Engineer: The target is a DUF4440 domain-containing protein from Rhodobacterales.

Target sequence: MALSGIEKLNVWQKAFSTGDTSEVANMLDEDYVFESTEGNNETKSEVLGWVAEGGHSIGDFKIYHEDDNVICGRHSYKQEGEPEWQVMFFARFENNKCKFWKVHGGVKN

Starting minibinder: MTREEIREALRDARRLFRLYLRQWRRRRRRRRENGEATAESREYDRRVYRHIVEAYALVVRVIRRQ

Predicted structure:
Amino acid sequence: MALSGIEKLNVWQKAFSTGDTSEVANMLDEDYVFESTEGNNETKSEVLGWVAEGGHSIGDFKIYHEDDNVICGRHSYKQEGEPEWQVMFFARFENNKCKFWKVHGGVKN
Amino acid sequence: MTREEIREALRDARRLFRLYLRQWRRRRRRRRENGEATAESREYDRRVYRHIVEAYALVVRVIRRQ
Repeated sequence: MALSGIEKLNVWQKAFSTGDTSEVANMLDEDYVFESTEGNNETKSEVLGWVAEGGHSIGDFKIYHEDDNVICGRHSYKQEGEPEWQVMFFARFENNKCKFWKVHGGVKN
Repeated sequence: MTREEIREALRDARRLFRLYLRQWRRRRRRRRENGEATAESREYDRRVYRHIVEAYALVVRVIRRQ
């Protein structure tokens, strides 16, 4: 039973906003890699570590493309006390587990 | 996706690409103007530029496949 791209983003939003990473952890493959705006790679445990701190949010979702193996699109990103960002993303899935998530973002305005 | 939705996605991705390039150029210019450009900052700027271009190219390729 595969989640839609919007549902996948909502799994992330729940983790970002509440710090409860249980659902997003189930979506990520054990060898998951996150590639940030600055080209730094983070492992699953590193990503879940900072996401669990809470205090982040994403919104304004737009899916450009989705299929069983790939989603890409854009979303906003907000962290308390910081300017809001507009993020473009690409993510790869295999066997309903996310293997890779790449973002590039910039400050809105 | 309909053809119009594909065109809208491509336009939106290009808008974001332009935004990221503008901010990259502004950051690089600011460092030079402030006397803060170093070999390290130039390598960082090249790496970030590559990421901007690569992310855009990847997203465009995926959108155009469908």

Analyst: Nothing here is measured; every structure and every effect on binding is a model's prediction.

Engineer: True or false: the binder mutations D12Q and Q23I together strengthen binding.

Analyst: False; predicted binding gets much weaker. In the binder's first helix, Q12 keeps the hydrogen bond to target Y64 but lacks the charge for D12's salt bridge with target R74. I23 still rests on target G106, but its hydrocarbon side chain cannot replace Q23's hydrogen bond to the backbone of target V107. Either loss could matter.

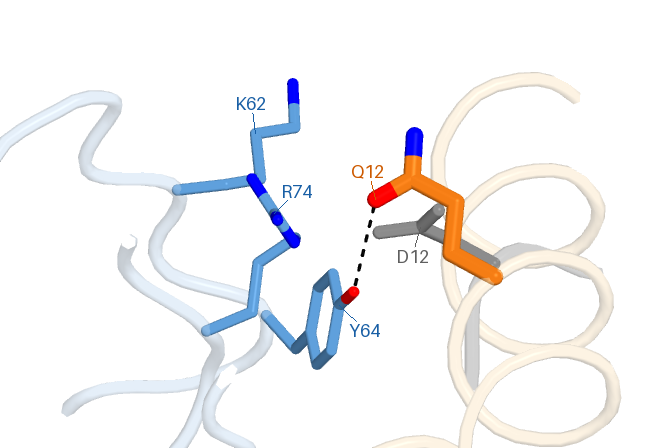
D12Q near target K62, Y64 and R74, with the old side chain gray, the new one orange and target residues blue. Throughout, dashed lines are the polar contacts of just the one model drawn; the text follows the consensus of the predictions, so the two can differ.

Engineer: Does L58W, in the second helix, bind better or worse than the baseline, still our starting sequence?

Analyst: Far worse, by prediction. L58 lies against target F90, while W58 touches both F90 and target K102, and binder H51 picks up contacts too. Those gains don't explain the drop, though the large ring may be hard to accommodate.

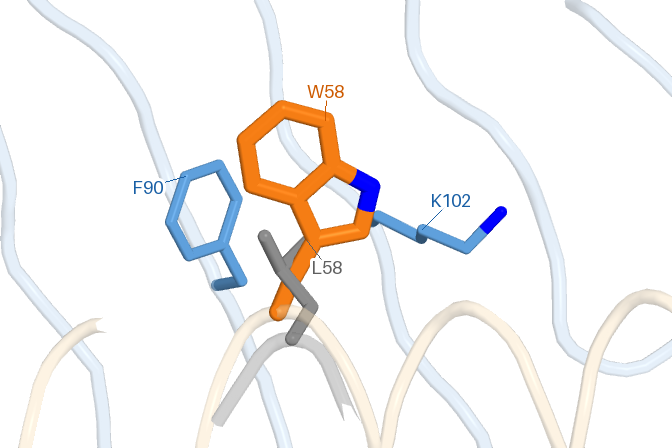
L58W with target F90 and K102.

Engineer: What about D12M with I63P? Worth it?

Analyst: Probably not; binding is predicted to fall sharply, and the binder sits differently. M12 still touches target Y64, but loses the hydrogen bond to it and the salt bridge with target R74. P63 gives up I63's packing on Y64, and proline may distort the end of the second helix. The effects can't be separated.

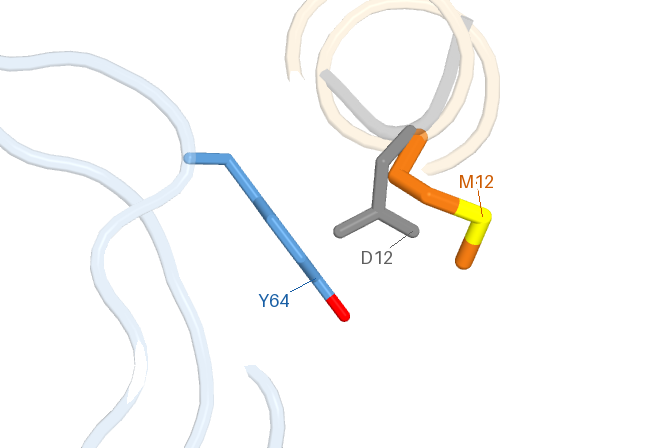
D12M beside target Y64, with the old binder laid onto the new pose.

Engineer: Claim: R47Q makes a better binder than the baseline. Agree or disagree?

Analyst: Disagree; it's predicted to be about equal. In the second helix, both arginine and glutamine hydrogen-bond to the backbone of target E38. That bond needs a donor, and the positive charge seems dispensable.

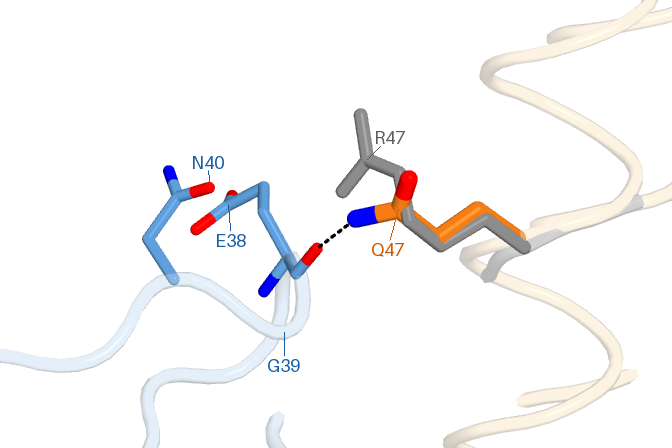
R47Q with target E38, G39 and N40.

Engineer: Are D12W and Y20T likely to make the binder stickier?

Analyst: No, likely less sticky, with a shifted pose. W12 spreads over target R74 and Q86 through M88, without the salt bridge or the bond to target Y64. Y20, in the first helix, hydrogen-bonds to the backbone of target Q86, M88 and H104 and packs along that sheet. The shorter T20 only bonds to the backbone of target G105. Both mutations remove plausible anchors.

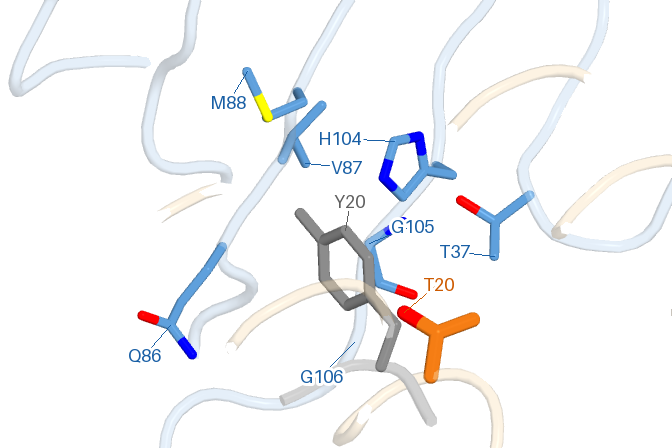
Y20T with target Q86, M88 and H104 through G106.

Engineer: Does H51Y reduce the binder's hold?

Analyst: No, the modelled hold is about the same. H51, midway along the second helix, hydrogen-bonds to target E35 and K102. Tyrosine instead lies against target S36, T37 and E38, so new packing may offset the lost bonds. The starting sequence remains the baseline.

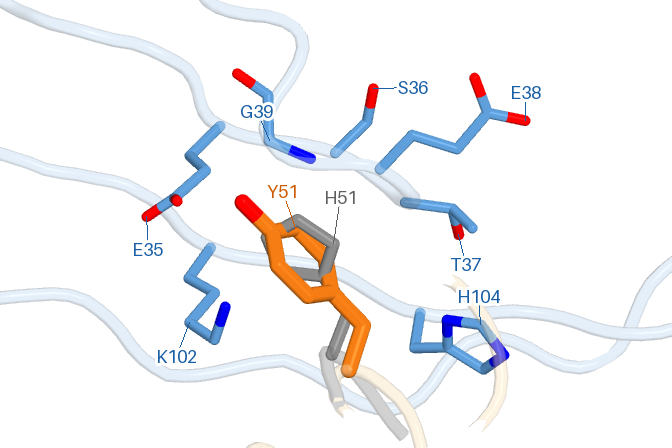
H51Y with target E35 through G39, K102 and H104.

Engineer: True or false: A9N with V48L strengthens binding.

Analyst: True, predicted binding improves, and this becomes the baseline. N9, in the first helix, keeps alanine's contact with target Y64 and adds a hydrogen bond to its backbone. In the second helix, the longer L48 settles against target H104, which valine only grazes. Binder H51 also gains contacts. Either mutation, or both, could be responsible.

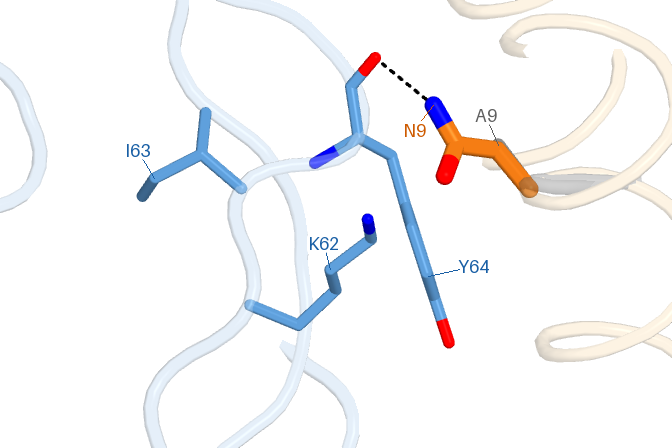
A9N with target K62, I63 and Y64.

Engineer: I'm considering V62A with Q66S. Better or worse than the new baseline?

Analyst: Better in the prediction, so both carry forward. Near the binder's C-terminus, A62 gives up valine's packing on target V70, C72 and F90, but stays against target H65 and bonds to it through its own backbone. S66 keeps glutamine's hydrogen bond to H65 and loses the one to the backbone of target Y64. Binder A55 and L58 now meet target K102. Perhaps the smaller pair lets the helix seat better.

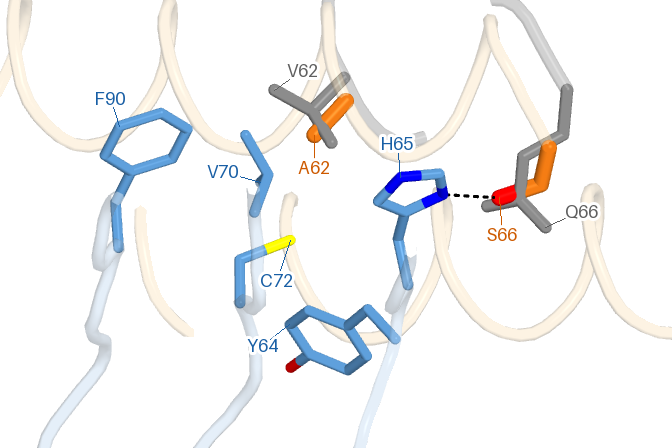
V62A and Q66S with target Y64, H65, V70, C72 and F90.

Engineer: Is H51S worth making?

Analyst: Probably, yes. A gain in binding is predicted, and it joins the baseline. H51 at this point bonds to target E35 and touches target G39. Serine instead hydrogen-bonds to target K102, H104 and the backbone of T37, although binder L48 leaves H104. A compact hydroxyl seems well suited to linking that target loop with the nearby strand.

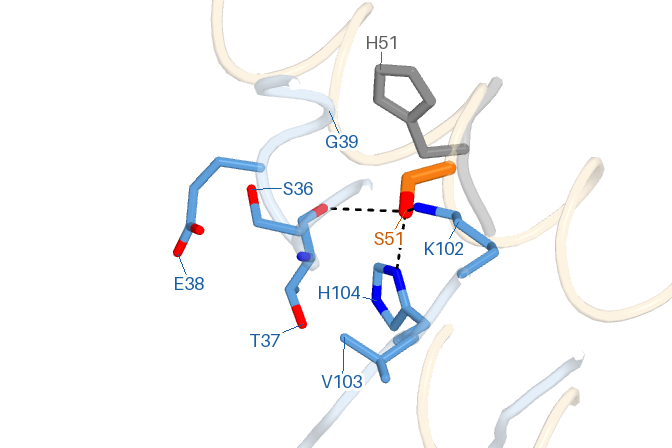
H51S with target T37, K102 and H104.

Engineer: Claim: S51P with I63L beats the baseline. Agree?

Analyst: Disagree; it's predicted to bind far worse. Proline loses all of serine's hydrogen bonds, only brushes the target and may kink the helix. L63 packs against target Y64 as isoleucine does. That makes proline the likelier cause, though neither mutation is tested alone.

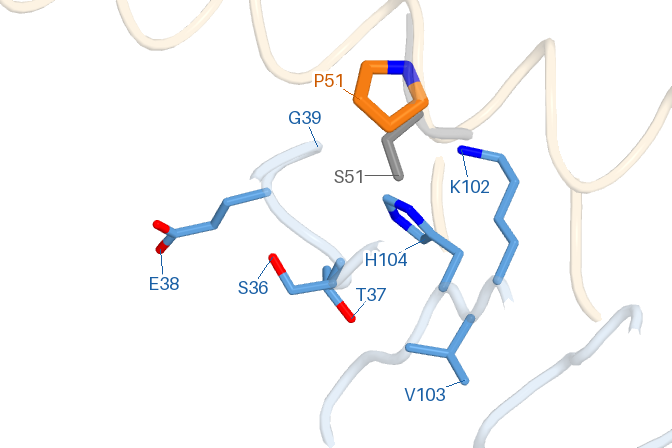
S51P with target T37 through G39, K102 and H104.

Engineer: Would M1W and R15G make it stickier?

Analyst: No, likely unchanged. At the binder's N-terminus, methionine hardly reaches target Y64, while tryptophan covers target I63 through H65. G15 removes a positive charge near target R74 and makes no lasting contact. Both sound helpful, but a loose terminus may contribute little, and glycine can destabilize a helix.

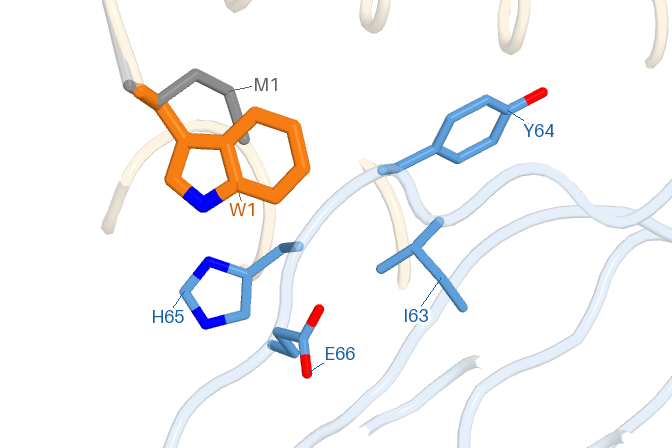
M1W with target I63 through E66.

Engineer: Do R15L and L16M loosen the hold?

Analyst: No, the predicted hold is essentially unaffected. L15 also removes the like charge near target R74 without engaging the target. Next along the helix, M16 keeps leucine's packing on target R74 and Q86 but loses target M88. A small gain and loss might cancel, or neither may matter much.

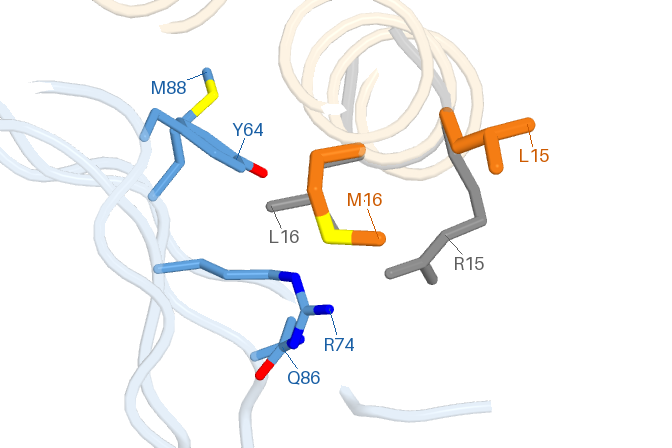
R15L and L16M with target Y64, R74, Q86 and M88.

Engineer: True or false: V59I strengthens binding.

Analyst: False; modelled binding is essentially unchanged. V59, in the second helix, sits on a largely hydrophobic patch of target Y64, C72 and M88. Isoleucine also reaches target F89, while binder Y56 loses contact with M88. Valine apparently fills the site well enough.

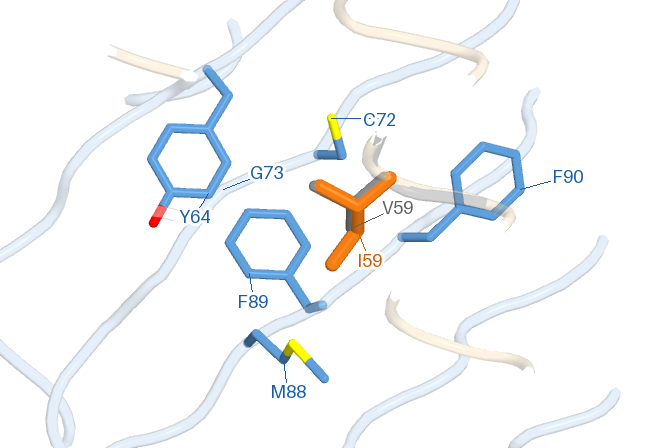
V59I with target Y64, C72, M88 and F89.

Engineer: And V59I combined with L58N, better or worse?

Analyst: Neither, it's predicted to match the baseline. I59 behaves as before, and N58 keeps leucine's contact with target F90 but not target K102. Since V59I alone is neutral, position 58 seems to accept a polar residue of about leucine's size, whereas bulky tryptophan fares badly.

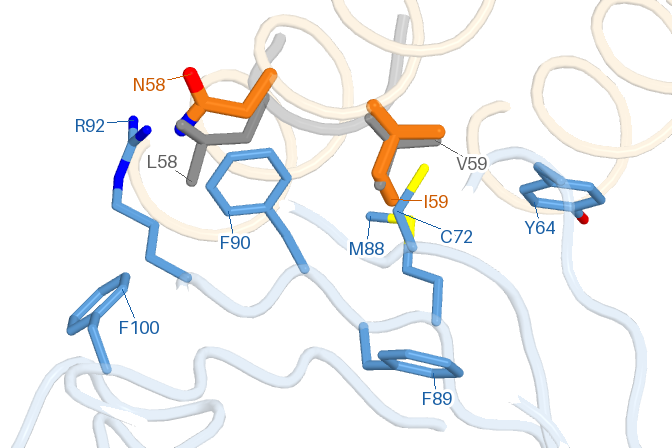
L58N and V59I with target Y64, C72, M88, F89 and F90.

Engineer: Is I52V with A62N worth a try?

Analyst: Not for binding; no change is expected. V52 preserves the packing on target H104 and adds a hydrogen bond from its backbone. N62 retains alanine's contacts with target H65 and reaches target V70. Binder R65 gains a salt bridge with target D67, while binder L58 leaves target K102. The extra contacts bring no net benefit.

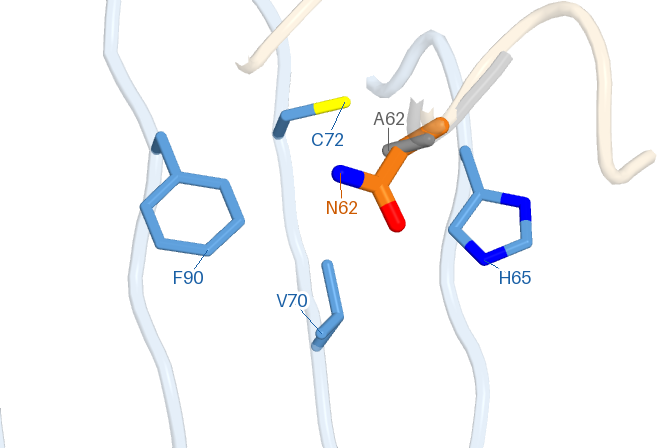
A62N with target H65, V70, C72 and F90.

Engineer: Claim: F17V improves on the baseline. Agree or disagree?

Analyst: Disagree; the prediction is about equal. Phenylalanine and valine both just skim target M88 from the first helix, so the ring probably contributes little to the interface.

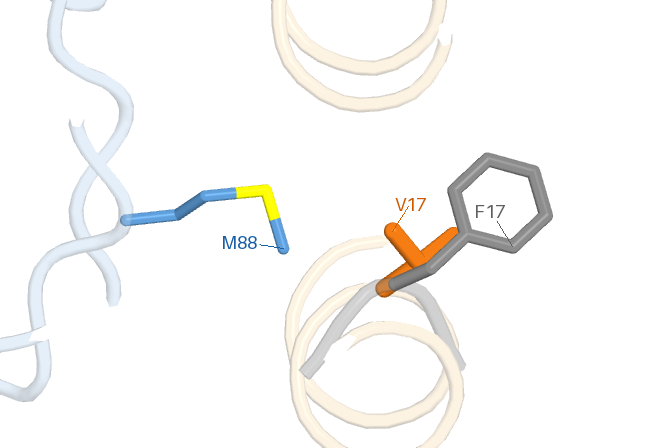
F17V beside target M88.

Engineer: Are R15A and L19K likely to add stickiness?

Analyst: No, likely about the same. A15 removes the charge near target R74, again without benefit. L19 scarcely meets target V107 and N109, whereas lysine lies along target K108 and hydrogen-bonds to its backbone. A bond at the target's presumably mobile tail may be worth little.

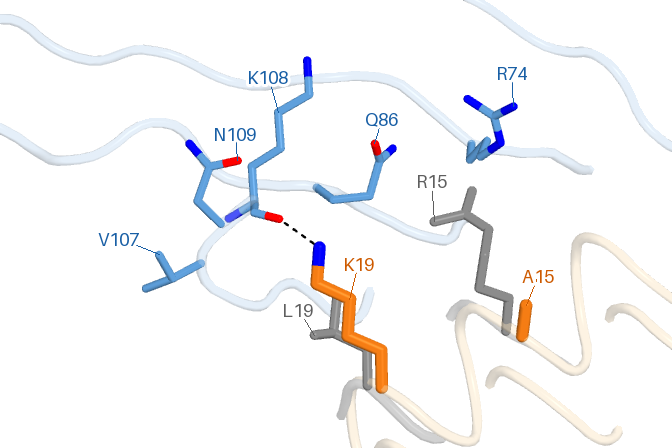
R15A and L19K with target R74, Q86 and V107 through N109.

Engineer: Does A13V weaken the hold?

Analyst: No, the computed hold stays about level. Alanine and valine both pack on target Y64 from the first helix. There seems to be room for the branched side chain, but it finds no new partner.

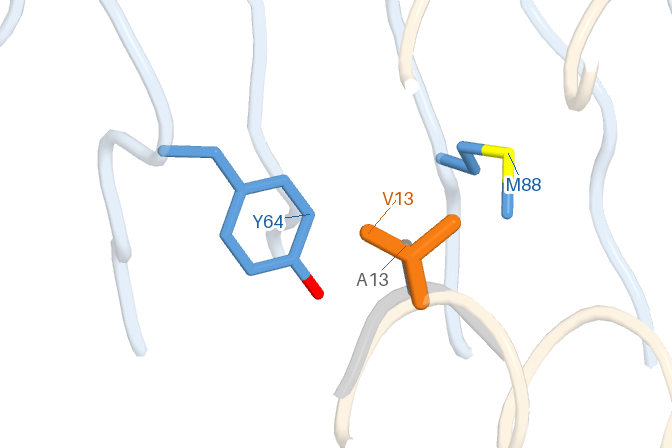
A13V with target Y64 and M88.

Engineer: True or false: S51N strengthens binding.

Analyst: False; predicted binding is essentially unchanged. Asparagine keeps serine's hydrogen bonds to target T37, K102 and H104 and adds one to the backbone of target V103. Binder E54 gains a salt bridge with K102, while binder A55 and Y56 lose packing. Either small polar residue appears to serve.

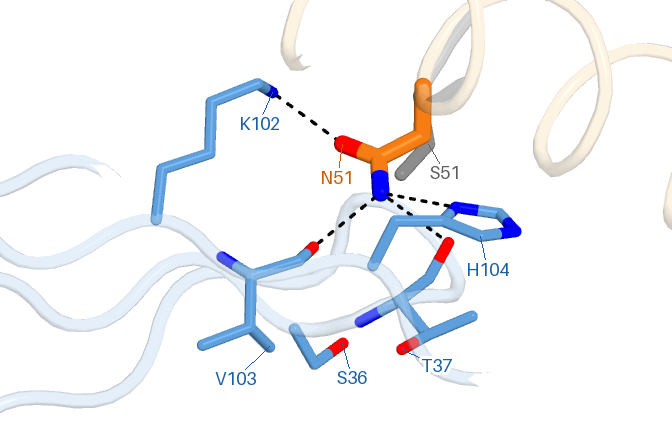
S51N with target T37 and K102 through H104.

Engineer: Which design is best overall?

Analyst: The one carrying A9N, V48L, H51S, V62A and Q66S. It is predicted to bind far better than the start, with a confidently modelled interface.

Final sequence: MTREEIRENLRDARRLFRLYLRQWRRRRRRRRENGEATAESREYDRRLYRSIVEAYALVVRAIRRS

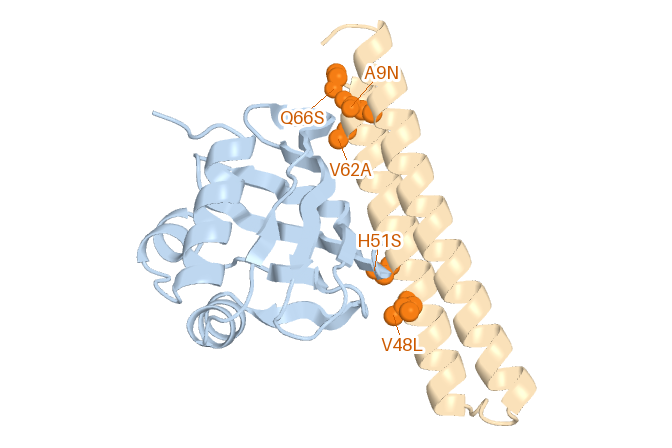
The final complex, with the target pale blue, the binder pale orange and the mutated side chains as orange spheres.

Engineer: So what does this target want from a binder?

Analyst: On the first helix, the predictions favor keeping D12 against target R74 and Y64, Y20 along the sheet around target M88 and H104, and Q23 at the backbone of target V107. Every design replacing these fares worse, though always with another mutation present.

On the second helix, the clearest preference is a small hydrogen-bonding residue at 51, serine or asparagine, linking target T37, K102 and H104. Valine or isoleucine at 59 suits the hydrophobic patch, and a medium-sized residue at 58 suits target F90. N9 with L48, and the compact A62 with S66 beside target H65, are favored as pairs.

The predictions argue against tryptophan at 58 and, less directly, against proline in the second helix or losing the acid at 12. Changes at binder positions 1, 13, 15, 17 and 19 offer no predicted gain, even when they add contacts.